Antibody Fv mutations against a Pipefishvirus helix-turn-helix protein

The target was a helix-turn-helix DNA binding protein from Pipefishvirus. Its site comprised a helical surface, an adjacent strand and the loops around them.

Target sequence: MTTTTEAGSTASDEQKPKRNPPVYTDGLGEMLRSIRLYTGLSKVGMAVQMKVAVRTYQRVEAGDDEMPPGFLDTAQAIADRFDNEVADTIAVAEGMLGDSTGTVTIEVSGDPRNEWTRAVLGRAAFESGSITPILSGKAPTREAG

Starting Fv: VH: QVQLVQSGAEVKKPGSSVKVSCKASGGTFSNKFISWVRQAPGQGLEWMGWINAKSGYTNYAQKFQGRVIITADESSNTAYMELNSLKSEDTAVYYCAKIELEESGDDIYYGFTGFDIWGQGTMVTVSS VL: DIVLTQTPLSLPVSLGDQASISCRSSQSLLESDLLSYLHWYLQKPGQSPKLLIYKASDRASGVPDRFSGSGSGTDFTLKISRVEAEDLGVYFCSQEYFLKYFTFGAGTKLELK

Co-folded model of the target and the binder:
């Protein structure tokens, strides 16, 4: 039987020689990476959302390990949740403003574990004129009422 | 100092509706978020939803989606909560509460201050 | 859904005692990827809840400095350095996610022995 090497396979896969179908599952790490970059998450942040070990995620994304069943479905579900949360964040901020033309300034923690919230808020601010994110402790001077 | 004054206690039959009012008095009722929170006898607190009293924009807790309607009349400084299809487990004290926002011109600063002013509560009893 | 678990549910004290109340979140308020903060309320008998502490540690206006809040992530504590009679009642922790939803613990009743 004639076999065909898939375009886009990584050249550095030293632990898994080519195998019978699905040959292109190693190359599908690029789809996983595309989904991650869409959300703006780091590999660590994406691994946290997917509830997998960081090393496992990194190897699958790089094409060094075979993609586990359901990995792309899980990643797509994370992107879907990201989109919904972005839309909800915009809707809440616009509801806060009503007819006003200003923005809602929202403090966000710079804690590395707060990556998801920062990604959602950043996307919401970019897609809407309604939100101004600011790092905690850098907010404009304010007088509590 | 702003105060939130709620309508009086009500006794309702199962399957009916109740509408509780919450009027701001003693200060400026401007650009406030009005939340509704309930407390069954001897139980904890349960958030139901909020309204921006100026725009009419609402956000409901998932548990109450489809049963609760929150409205406001900015000109009278009054918010309303209507709960439909009442059951005996809806017997509770219903509170309105608000969050102070910092505003500068058209801009809003949201500082996560929690509910700093509460109404006195309205007892709603649902029984046959 | 974030669940807040308070311990103890009942805390008998003598006036002048130090008191400590715990609130545990089912998810990290940072790691749940929420714009989330923890607040503390006191409900005295026959009264509405009253805000004590917001953002885990900031005292609300008029709250005496014998009240202090601490914690982050999943574990939060309210301490009263010397309990006074006006401190008796039910203490609730509460979580807020950027006006999207709010949840409350079941309460801790601070009462005389």

All structures and binding effects described here were inferred by computation, and none was observed experimentally. Numbering is sequential along each chain. Binder residues are marked VH or VL, and unmarked residues belong to the target. Each variant was made from the incumbent, the best design up to that point.

1. The first variant changed VH D to Y at position 106 and VH I to N at position 108. The aspartate had touched S100 and hydrogen-bonded to T101, while the isoleucine lay against M96 and L97 and paired its backbone with T103 and T105. I'd call this pair a predicted loser for binding, and the starting design stayed. No reliable pose emerged, so disruption of the strand pairing was only a guess at the cause.

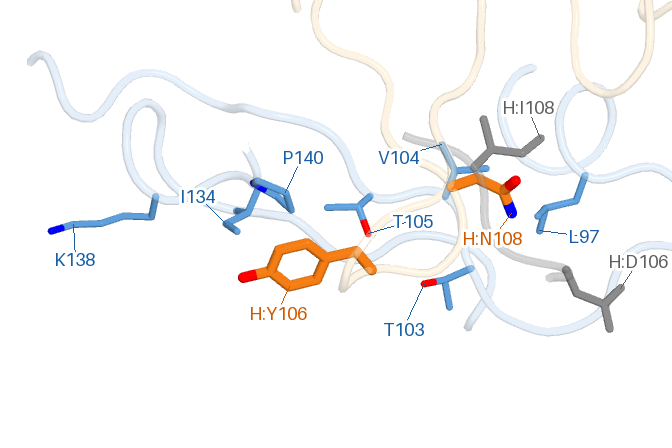
VH D to Y at position 106 and I to N at position 108, with old side chains gray, new ones orange and target residues, including L97, T103 and T105, blue. Only one of the repeated predictions is pictured each time, with dashes for its possible hydrogen bonds; some don't hold up in repeat predictions, and the text doesn't count them.

2. Next came VH N to F at position 52 and VL L to I at position 34. The asparagine had hydrogen-bonded to the backbone of G95 and M96, and the leucine had grazed T117. If these mutations were made, binding would probably be improved, so the variant became the incumbent. VH F52 rested on M96, while VL I34 made no lasting contact. An aromatic ring suits methionine and may have supplied the gain, though neither mutation was tested alone.

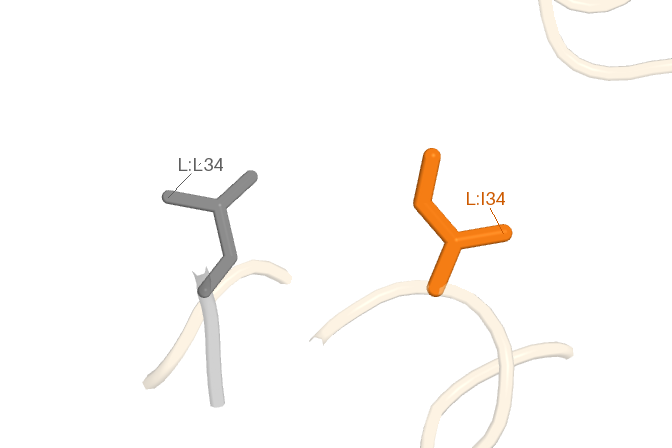
VL L to I at position 34, with the old binder overlaid on the new pose and no target residue near enough to draw.

3. This variant combined VL D to N at position 33 with VL L to G at position 35. The old residues had only brushed T117 and R113, respectively. Per the model, binding moved upward, and both mutations were kept. The VL N33 backbone hydrogen-bonded to T117, VL I34 settled against T117 and L121, and VL L30 reached D111. Losing a charge and a bulky side chain plausibly let CDR-L1 sit closer to the helix.

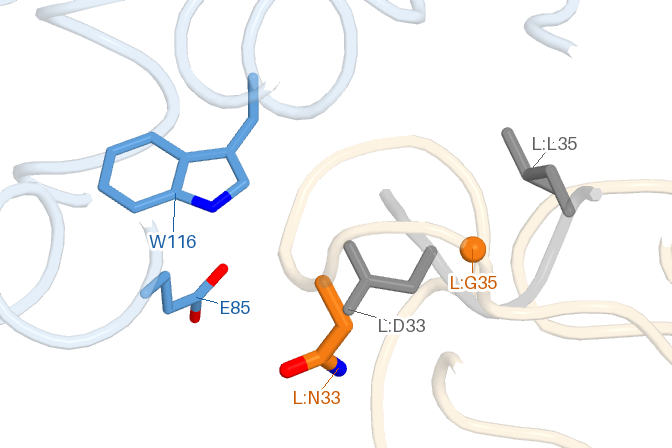
VL D to N at position 33 and L to G at position 35 near E85 and W116, with the old binder overlaid on the new pose.

4. VH D to G at position 107 was paired with VH I to V at position 108. The aspartate had hydrogen-bonded to T103, and the isoleucine backbone to T103 and T105. Were the binder to take on both, the predicted result would be a large loss of binding, so the incumbent stood. VH V108 kept the pairing and touched V104, but VH G107 only skimmed G102 and T103. The missing aspartate bonds and a more flexible loop were likely costs.

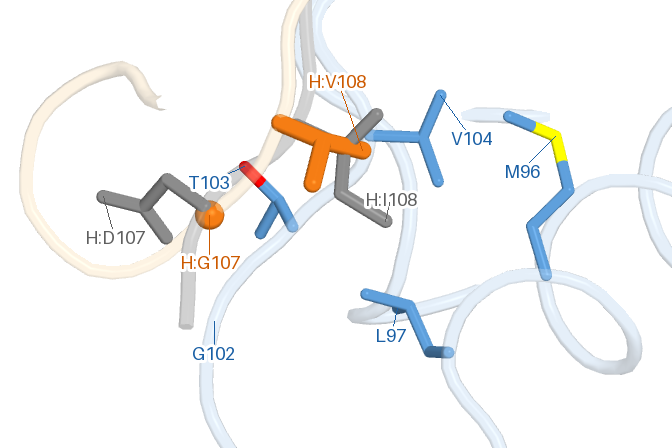
VH D to G at position 107 and I to V at position 108 beside G102, T103 and V104.

5. The mutations were VH F to Y at position 112 and VH D to L at position 116. The phenylalanine had lain against I106 and E107, and the aspartate had no regular target contact. I'd call the combination a loser for modelled binding, and it was dropped. VH Y112 kept the packing and added a hydrogen bond to the E107 backbone, but VL K100 lost its salt bridge with D88. That loss, or altered support at the base of CDR-H3, may have outweighed the new bond.

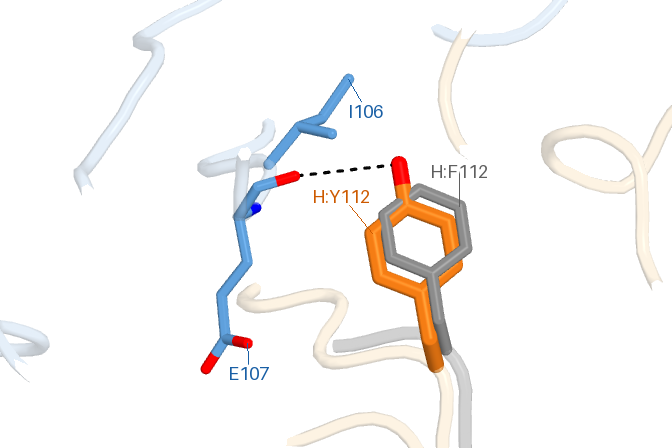
VH F to Y at position 112 beside I106 and E107.

6. This variant carried VH F to L at position 33 and VH G to L at position 111. The phenylalanine had pressed on M96, while the glycine hardly reached E107. With these changes, binding would be expected to improve, and both were carried forward. VH L111 packed against E107 and R142, although VH L33 only grazed M96 and VH Y109 let go of E107. Filling the space beside the former glycine probably more than repaid those losses.

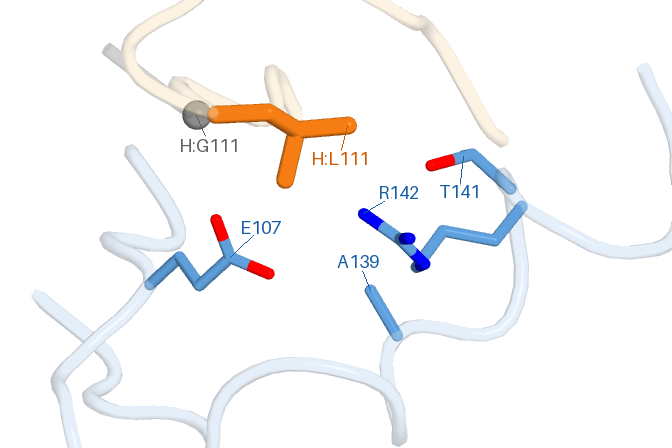
VH G to L at position 111 among E107, A139, T141 and R142.

7. VH I to D at position 99 came with VL E to G at position 31. The isoleucine had no stable target contact, whereas the glutamate lay against V48 and bonded through its backbone to Q49. Computed binding moved downward, leaving the incumbent in place. VL G31 made only glancing contacts, and VH Y110 lost its backbone bond to E107. Glycine may have loosened CDR-L1, or the new charge may have unsettled CDR-H3.

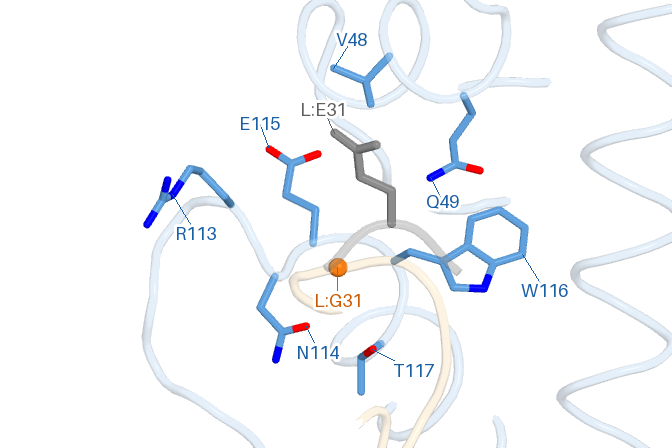
VL E to G at position 31 near V48, Q49 and R113 through T117.

8. The next pair was VH F to P at position 52 and VL F to I at position 98. The VH ring had contacted M96, and the VL ring T89 and I106. Were the binder to adopt them, the modelled result would be a loss of binding, so neither was kept. The pose shifted, with VH P52 against G95 and M96 and VL I98 against T117, and VH S55 lost its hold on M96. The smaller side chains apparently could not seat the binder as the aromatic rings had.

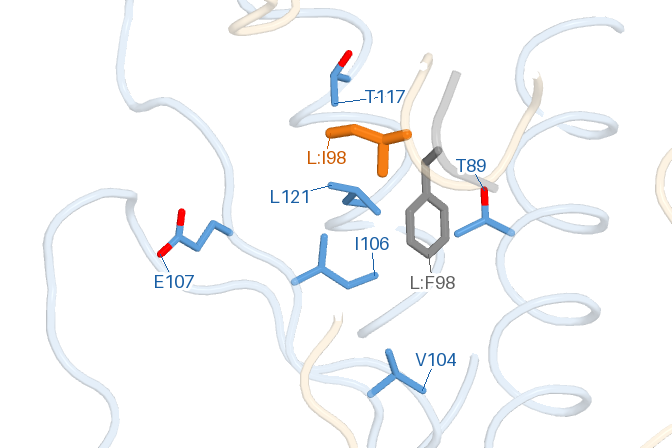
VL F to I at position 98 near T89, I106 and T117.

9. VH S to A at position 55 was joined by VH I to R at position 108. The serine had touched M96 and hydrogen-bonded to the G95 and M96 backbone, while the isoleucine paired with T103 and T105. I'd call this a heavy loser for predicted binding, and the incumbent remained. VH R108 preserved its pairing and touched V104, but VH A55 made only faint contact and the bond from VH Y110 to E107 disappeared. Removing the hydroxyl and placing a charge near hydrophobic residues could each have contributed.

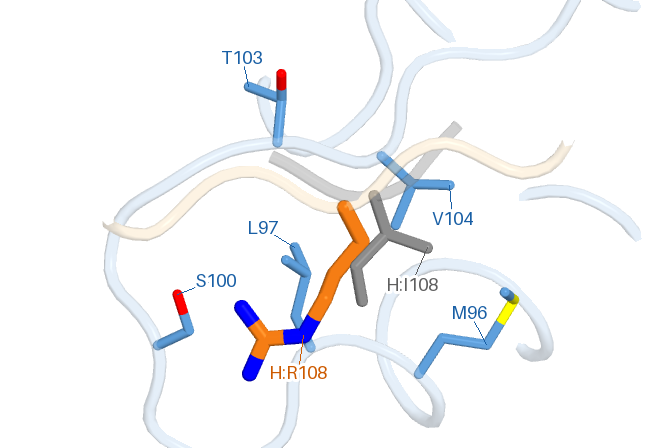
VH I to R at position 108 near M96, L97, T103 and V104.

10. This variant made VH E to Q at position 103 and VL Y to S at position 97. Neither old residue had consistently touched the target. If both were changed, binding would be predicted to improve, and this became the incumbent. The new residues also made no steady contact, yet VH W50, VH Y57 and VL F98 closed onto M96 as a few other contacts lapsed. The benefit was presumably indirect, and the contacts did not reveal which mutation caused it.

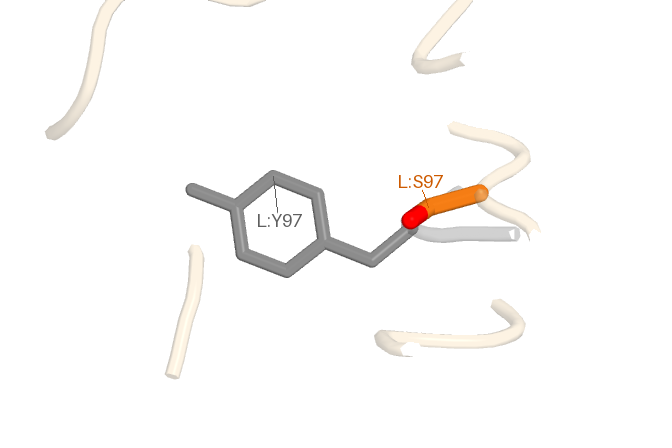
VL Y to S at position 97, with no target residue close enough to show.

11. VH W to M at position 50 was tried with VH I to N at position 108. The tryptophan had covered V92 and M96, and the isoleucine had paired with T103 and T105. Were these introduced, the expected result would be a large loss of binding, so the incumbent held. In a shifted pose, VH M50 lost steady contact, VH N108 traded backbone pairing for side-chain bonds to T103, and VH S55 and VH Y57 no longer packed against M96. The grips on both helix and strand seemed to have been disturbed.

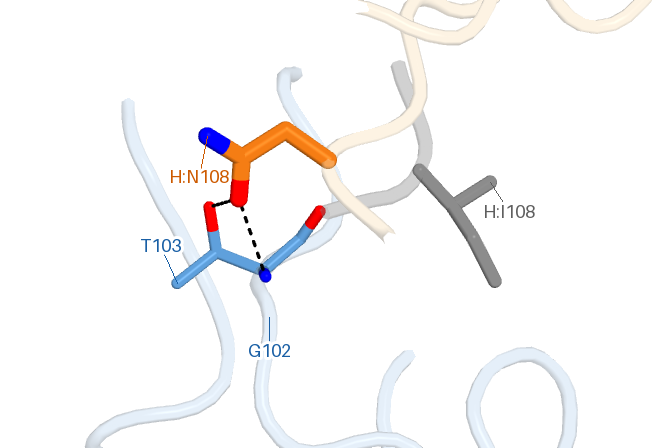
VH I to N at position 108 beside G102 and T103, with the old binder overlaid on the new pose.

12. The mutations were VH S to T at position 55 and VL S to T at position 32. The VH serine had bonded to the G95 and M96 backbone, and the VL serine's backbone to R81. I'd call them about neutral for predicted binding, and they were not adopted. Both threonines reproduced the old contacts, suggesting that the extra methyl groups fitted but added little.

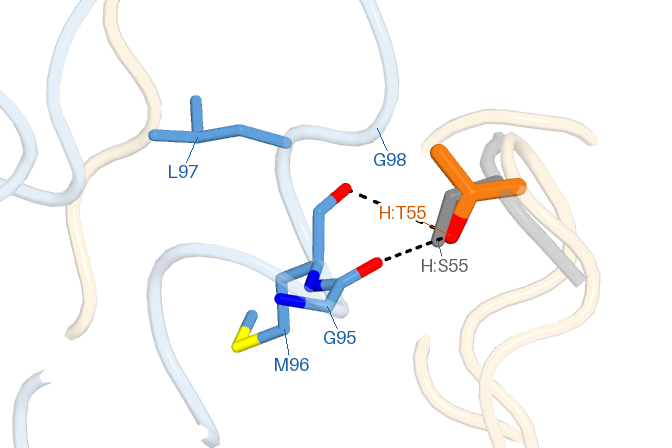
VH S to T at position 55 beside G95, M96, L97 and G98.

13. VL S to F at position 32 accompanied VL Y to A at position 101. The serine had its backbone bond to R81, and the tyrosine just reached V92. If these were made, modelled binding would be essentially untouched, so the incumbent stayed. VL F32 kept the bond and added packing with V48, Q49 and K51, while VL A101 made no lasting contact. Either the added packing was worth little or removing the tyrosine offset it.

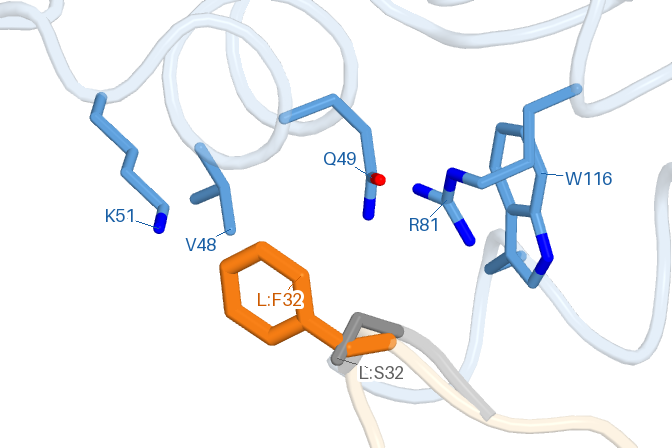
VL S to F at position 32 near V48, Q49, K51 and R81.

14. This variant combined VL L to G at position 30 with VL G to L at position 35. The leucine had rested on D111, R113 and N114, and the glycine backbone had bonded to T117. Per the model, binding moved downward, and the pair was discarded. VL G30 only brushed the target, VL L35 touched T117 without the hydrogen bond, and VL E31 lost V48 and Q49. As in variant 3, the loop appeared to fit better with glycine at VL position 35, although the lost leucine packing could also explain the decline.

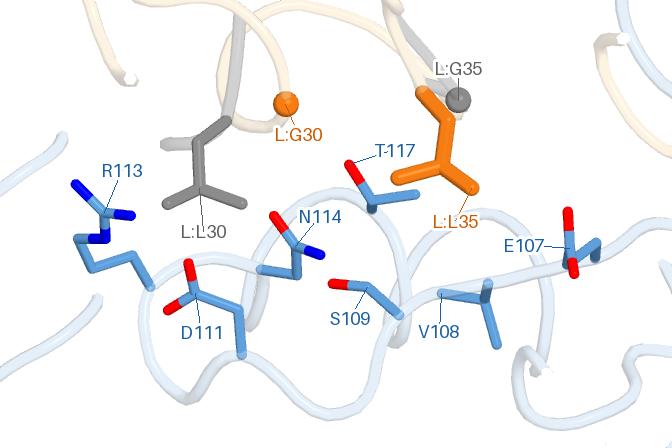
VL L to G at position 30 and G to L at position 35 near D111, R113, N114 and T117.

The best design was variant 10, which also carried the mutations of variants 2, 3 and 6. Its predicted binding was far better than that of the starting Fv, and its interface was modelled with confidence.

Final Fv: VH: QVQLVQSGAEVKKPGSSVKVSCKASGGTFSNKLISWVRQAPGQGLEWMGWIFAKSGYTNYAQKFQGRVIITADESSNTAYMELNSLKSEDTAVYYCAKIELEQSGDDIYYLFTGFDIWGQGTMVTVSS VL: DIVLTQTPLSLPVSLGDQASISCRSSQSLLESNIGSYLHWYLQKPGQSPKLLIYKASDRASGVPDRFSGSGSGTDFTLKISRVEAEDLGVYFCSQESFLKYFTFGAGTKLELK

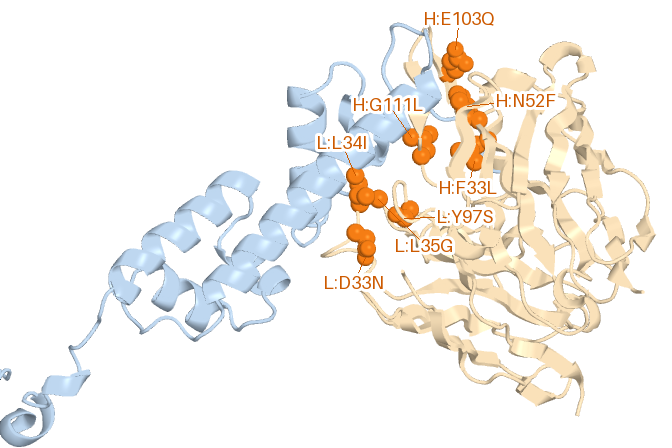
The final complex, with the target pale blue, the binder pale orange and side chains that differ from the start as orange spheres.

Because mutations came in pairs, preferences at single positions remained inferences. Around V92 and M96, the predictions favored aromatic side chains at VH W50, VH F52, VH Y57 and VL F98, with a small hydroxyl residue, serine or threonine, at VH position 55. Along the strand from T103 to E107, they favored backbone pairing through VH I108 and VH Y110, preceded by hydrogen-bonding aspartates at VH positions 106 and 107 and followed by hydrophobic VH L111 and VH F112. In CDR-L1, they favored aliphatic VL L30 and VL I34, the packing of VL E31, and the backbones of VL N33 and VL G35 close to T117. They disfavored variants that shrank the aromatic cluster, replaced VH I108, or cut a well-engaged side chain back to glycine.